User: What surface does this minibinder cover on its target, the FDX-ACB domain of the phenylalanine-tRNA ligase beta subunit from Prochlorococcus marinus subsp. pastoris?

Target: PTVPKMERDINFIFNKKYLVSEIISQIKKSGTKLLENVNLIDVYDDDSFGKEFISYTFRLSYRDSEKTLLDSDIGYLHDSVVEIIEKKFSTKLR

Starting binder: NKKRLVILRKYIDNKDVLLKGFLMKDGLIIIQVATKNEVKWFDLKSEDKDLRKIMYEVAIKVLKEQ

Predicted structure:
């Protein structure tokens, strides 16, 4: 496909009890068909988070095969994805 | 404080496979296996093991399921 992607990086601290596969599954479900790909691009732990917590950074790629997306096309959707993750996994966008 | 990150590109069973492996302080290993058709993620615990070997073994298992 020649239509360009629109990428957004999101970073959260998660309790380690949640599997990465669970988190990615929820992100994909929340992002509709416009969310083409979710990629874990960074993992960071630190003693200041406590042993049970870890930082994940995900790169979300949005694309519509028929048009070039603008920021306005995905803003509400992206905010909704973030909100859903915050609630489901008891975390906050950093 | 960032743990080891390993990225491998392999050509296995006629498929181009991108692997990402993260090894954490407590032995948690997070592995991405990406093929043309899908991306899968795995969490597992490991004691003092070769991260690259584990990533390859997981990739083989994933490809058998496709």
């Amino acid at each position: 496909p020649t239509v360009p992607k629109m990428e957004r990086d999101i970073n959260f601290i998660f309790n380690k009890k949640y599997l990465v596969s669970e988190i990615i599954s929820q992100i994909k479900k929340s992002g509709t068909k416009l969310l083409e790909n979710v990629n874990l691009i960074d993992v960071y732990d630190d003693d200041s988070f406590g042993k049970e917590f870890i930082s994940y950074t995900f790169r979300l790629s949005y694309r519509d095969s028929e048009k070039t997306l603008l920021d306005s096309d995905i803003g509400y959707l992206h905010d909704s994805v973030v909100e859903i993750i915050e609630k489901k996994f008891s975390t906050k966008l950093r | 404080n960032k743990k080891r990150l390993v990225i491998l590109r392999k050509y296995i069973d006629n498929k181009d496979v991108l692997l990402k492996g993260f090894l954490m302080k407590d032995g948690l290993i997070i592995i991405q296996v990406a093929t043309k058709n899908e991306v899968k993620w795995f969490d597992l615990k490991s004691e003092d093991k070769d991260l690259r070997k584990i990533m390859y073994e997981v990739a083989i298992k994933v490809l058998k399921e496709q």

Reply: The site spans helices, strands and loops, mixing hydrophobic target residues such as Val20, Leu40 and Val43 with charged ones such as Lys16 and Asp45. Every structure, gain, loss and tie here is computed rather than measured.

User: Each step changes the incumbent, the best binder so far. How would K20N in strand 2 with D43W in strand 4 fare?

Reply: The starting binder cannot be placed reliably, so its contacts are unknown. The variant probably fares worse, and its placement is also uncertain.

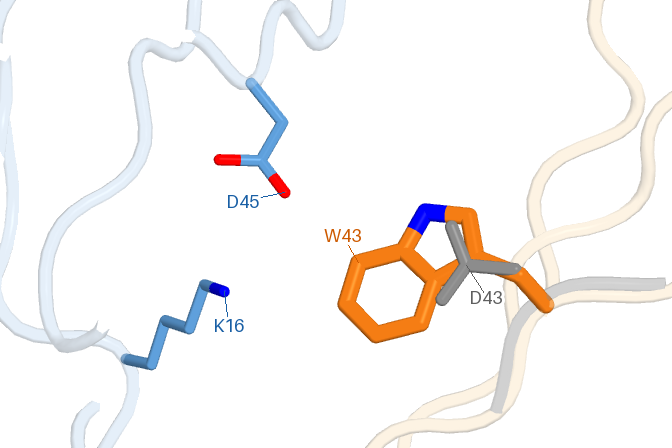
D43W near target Lys16 and Asp45, with the old binder overlaid on the new pose (old side chain gray, new orange, target blue). These views use one predicted model apiece and draw its polar contacts as dashes; a bond that most other predictions lack is treated as absent in the text.

User: Is weaker binding predicted for N1G at the terminus, K20L and D43H?

Reply: Yes, weaker binding is predicted. Neither design offers dependable contacts to explain it.

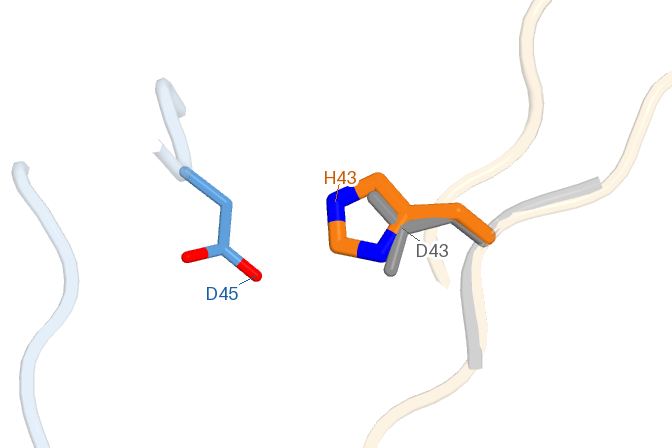
D43H near target Asp45, old binder overlaid.

User: Do N1K and K20L enhance predicted binding?

Reply: No, they probably reduce predicted binding. The binder's position remains unresolved.

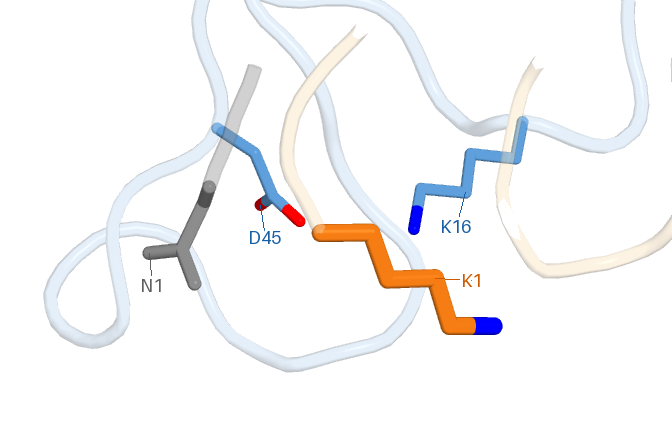
N1K near target Lys16 and Asp45, old binder overlaid.

User: How would K20L fare alongside L28T and Q32F in strand 3?

Reply: It is predicted to do worse, again without a trustworthy structure. The start remains the incumbent.

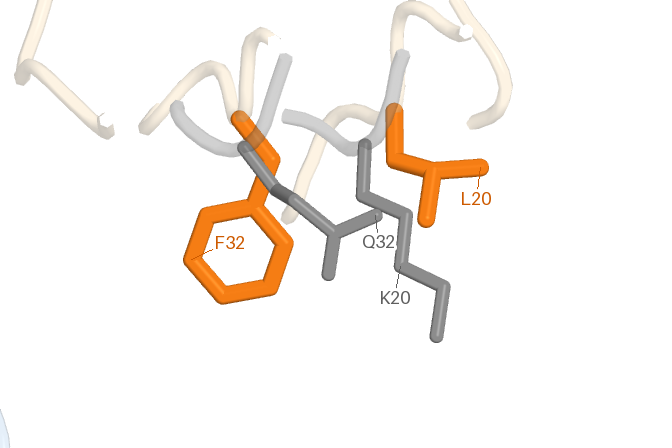
K20L and Q32F, old binder overlaid.

User: Is a variant with W41Y, in strand 4, predicted to bind less well?

Reply: No, better binding is expected, and it becomes the incumbent. A credible pose emerges: binder Tyr41 nestles against target Val20, Ser21, Ile24 and Leu40, hydrogen bonding to Asn39 and the Leu40 backbone. Its smaller ring may fit this largely hydrophobic patch better while presenting a hydroxyl to polar partners.

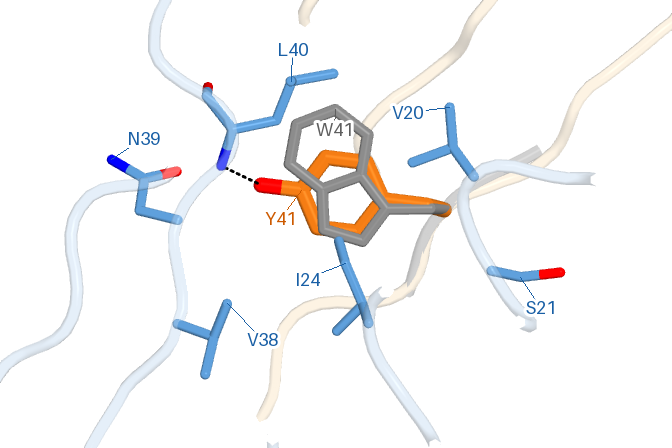
W41Y among target Val20, Ser21, Ile24, Asn39 and Leu40.

User: Binder Phe22, in strand 2, rests on target Val43. Does F22M enhance modelled binding?

Reply: No, predicted binding is about unaltered, so Phe22 stays. Methionine also covers Val43, suggesting either hydrophobe serves. Binder Asn1 gains contacts with target Tyr44 and Asp46, while hydrogen bonds to target Asn39 and packing against Ile54 disappear.

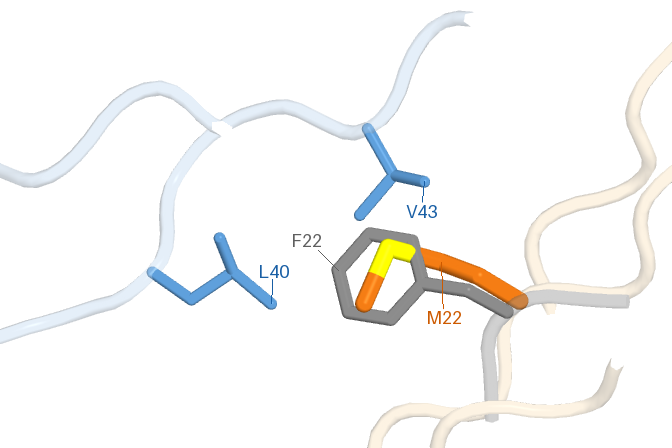
F22M beside target Leu40 and Val43.

User: Binder Gln32 hydrogen bonds to target Asn39, and binder Asp43 touches target Leu19 and Val20, bonding to the latter's backbone. How would Q32Y with D43S fare?

Reply: Worse than the incumbent, by prediction, and the pose becomes uncertain. Tyrosine may be too bulky or serine too short, but their effects cannot be separated.

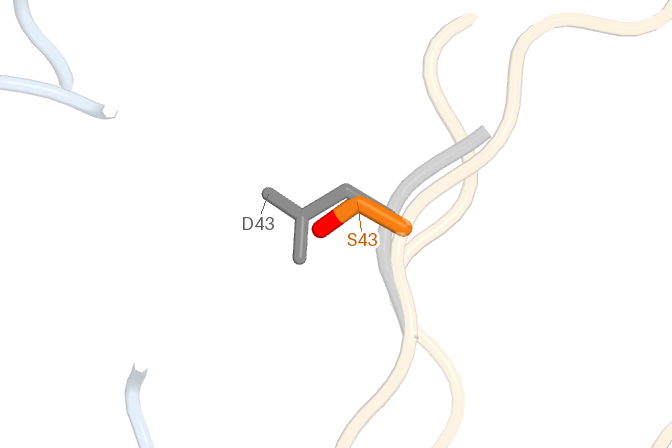
D43S, old binder overlaid.

User: Binder Glu38, in a loop, and Arg52, in the helix, lack steady target partners. Is E38G with R52E predicted to weaken binding?

Reply: No, stronger binding is expected, and both carry forward. Neither new residue engages the target, though binder Met24 now reaches target Tyr44. The contacts do not clearly explain the gain.

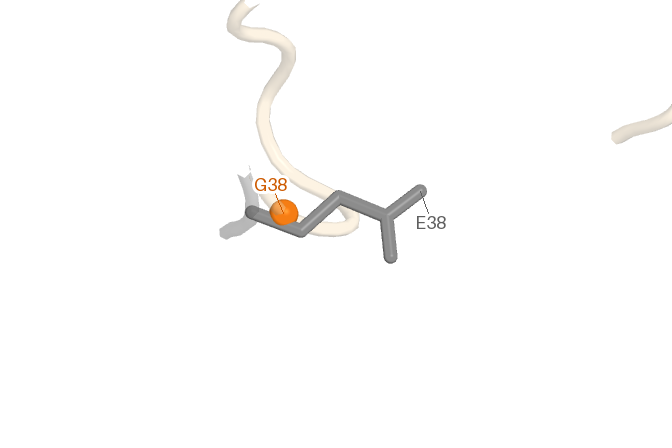
E38G on the binder.

User: In a binder loop, Lys25 touches target Asp45 and forms a salt bridge with Asp47. Its neighbour Asp26 pairs with target Lys16 but lies near the like-charged Asp45. Do K25H and D26Y enhance computed binding?

Reply: No, predicted binding falls sharply, and the binder has no clear placement. Removing both salt bridges plausibly outweighs any relief from repulsion.

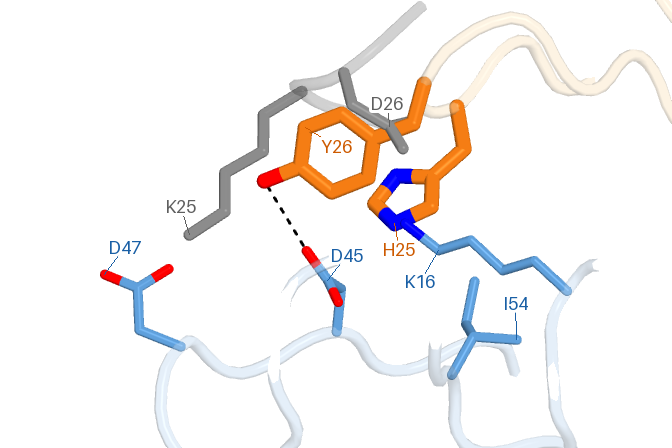
K25H and D26Y near target Lys16, Asp45 and Asp47.

User: Binder Met24, in strand 2, lies across target Val43, Tyr44, Asp45 and Ile54. Binder Ile30, in strand 3, meets target Val20, Val43 and Tyr56. How would M24S with I30K fare?

Reply: Likely far worse, with no reliable pose. Serine probably gives up packing, while lysine would bring charge into a hydrophobic patch. Either could be responsible.

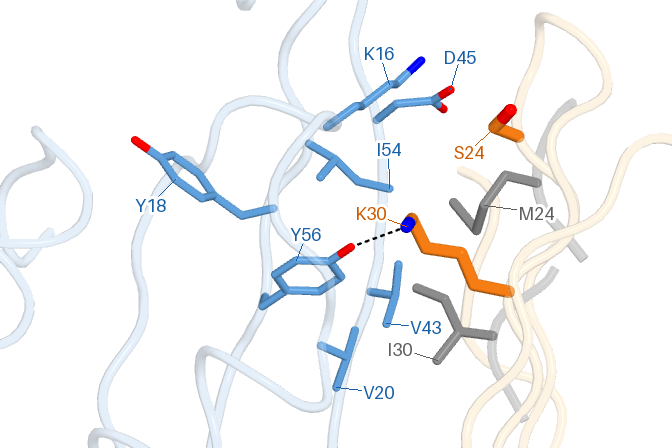
M24S and I30K near target Val20, Val43, Ile54 and Tyr56.

User: Binder Arg4 and Leu18, in strands 1 and 2, make no lasting target contact, while Asp43 meets target Leu19 and Val20. Are R4T, L18F and D43Q expected to weaken binding?

Reply: No, better binding is predicted, and all three are kept. Binder Gln43 preserves the packing and backbone hydrogen bond, Thr4 and Phe18 stay unengaged, and Tyr41 loses its bond to target Asn39. A neutral amide may suit those hydrophobic neighbours better than a charge, though no change is isolated.

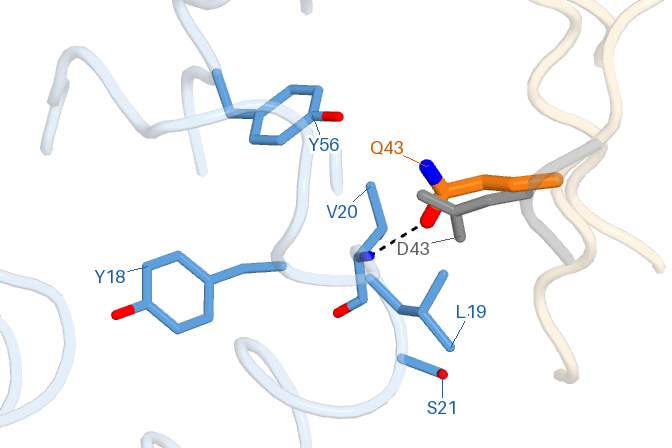
D43Q beside target Leu19 and Val20.

User: Binder Asp16 and Leu23, in strand 2, have no consistent target contacts. Do D16P and L23Q enhance predicted binding?

Reply: Yes, modelled binding improves, making this the incumbent. Neither replacement holds the target, but binder Asn1 now leans on target Tyr44. The benefit may be indirect, through the binder's shape.

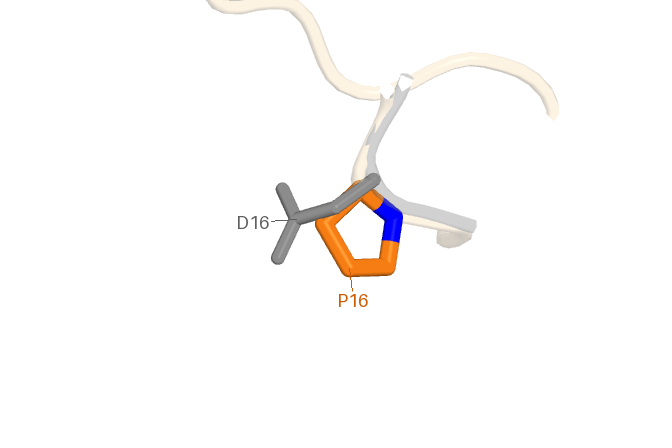
D16P on the binder.

User: Besides that Asn1 contact, binder Lys20 hydrogen bonds to the target's Leu40 backbone. How would N1K with K20I fare?

Reply: It is expected to fare worse. Both contacts vanish, as does binder Gln32's bond to target Asn39. Isoleucine's side chain cannot donate a hydrogen bond, which may contribute.

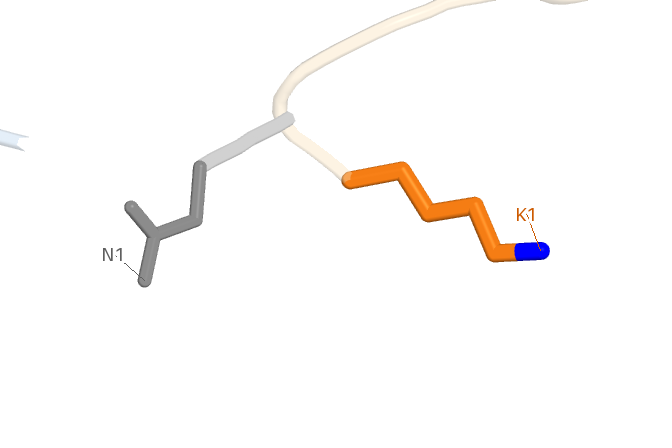
N1K, old binder overlaid.

User: Binder Met24 now covers target Val43, Tyr44 and Asp45. Is the M24Y variant expected to bind less well?

Reply: Yes, much weaker binding is predicted, and the pose is no longer dependable. A rigid ring probably cannot fit where flexible methionine does.

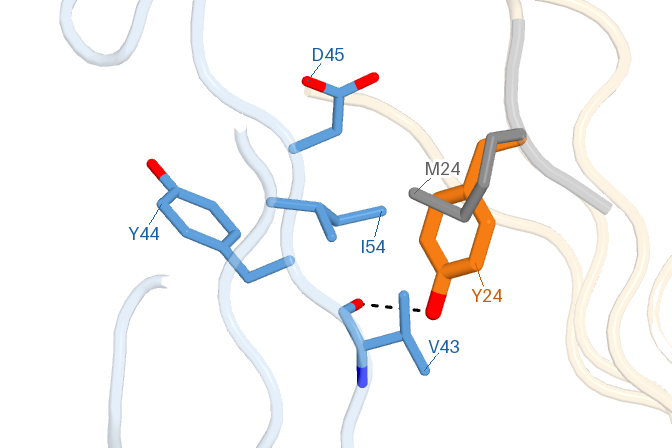
M24Y near target Val43, Tyr44, Asp45 and Ile54.

User: Binder Phe22 now touches target Leu40, Asp42 and Val43, while binder Asn1 and Lys20 keep their partners. Do N1K, K20L and F22M enhance modelled binding?

Reply: No, they greatly reduce predicted binding. Binder Lys1 forms a salt bridge with target Asp47, but binder Lys25 loses its own. Hydrogen bonds from binder positions 20 and 32 disappear, and Met22 touches only target Val43, although binder Ile30 gains target Leu40. Since F22M alone is neutral in an earlier design, the cost may come from its companions or the altered context.

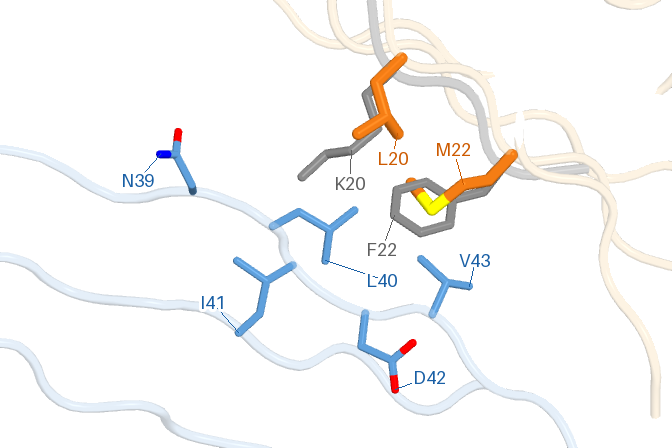
K20L and F22M beside target Asn39, Leu40, Asp42 and Val43.

User: Binder Met24 covers target Val43 through Asp45, binder Tyr41 meets target Val20, Ile24 and Leu40, and binder Gln43 meets target Leu19 and Val20. How would M24Y, Y41W and Q43E fare?

Reply: Likely far worse, with the placement unresolved. M24Y alone causes a large predicted loss, so the cost of restoring tryptophan and a negative charge is unknown.

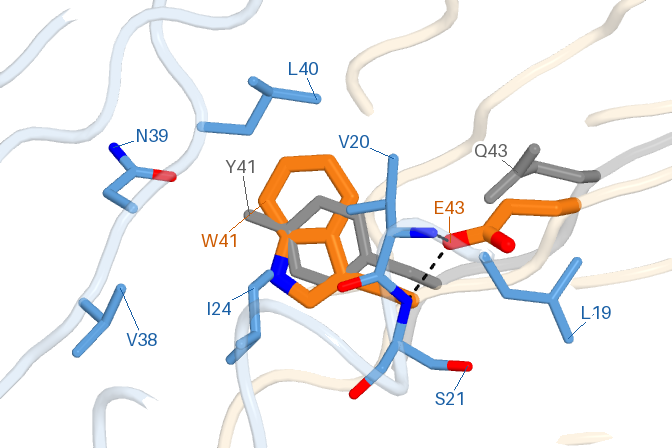
Y41W and Q43E near target Leu19, Val20, Ile24 and Leu40.

User: Which design is best overall?

Reply: The incumbent carrying R4T, D16P, L18F, L23Q, E38G, W41Y, D43Q and R52E. It is predicted to bind far better than the start, with moderate confidence in its interface.

Final binder: NKKTLVILRKYIDNKPVFLKGFQMKDGLIIIQVATKNGVKYFQLKSEDKDLEKIMYEVAIKVLKEQ

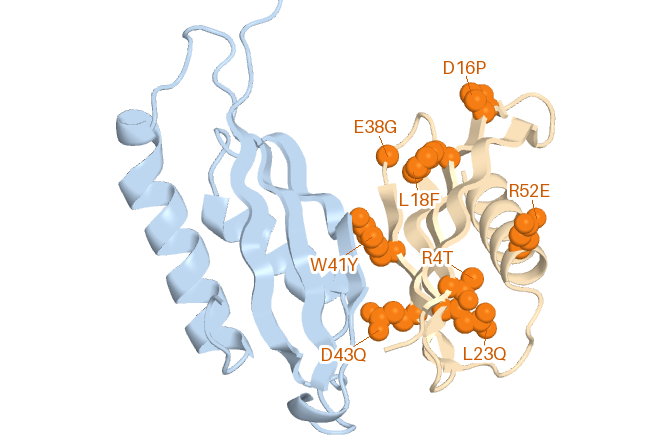
The final complex, target pale blue and binder pale orange, with changed side chains as orange spheres.

User: What does this target want from a binder?

Reply: The predictions favor a hydrophobic strand face edged with polar contacts. Binder Tyr41, the only isolated gain, combines packing around target Val20 with a bond to the Leu40 backbone. Binder Phe22, flexible Met24 and Ile30 cover target Val43.

Around them, the favored binder has hydrogen bonding side chains at 20, 32 and 43, meeting target Leu40, Asn39 and Val20 respectively. Binder Lys25 and Asp26 complement target Asp47 and Lys16. That evidence comes from combined changes, and binder Lys3's salt bridge to target Asp42 is untested.

The predictions argue against tyrosine at binder position 24 and tryptophan at 41 and, less directly, against a charge at 30, a hydrophobe at 20, or stripping the charges from 25 and 26.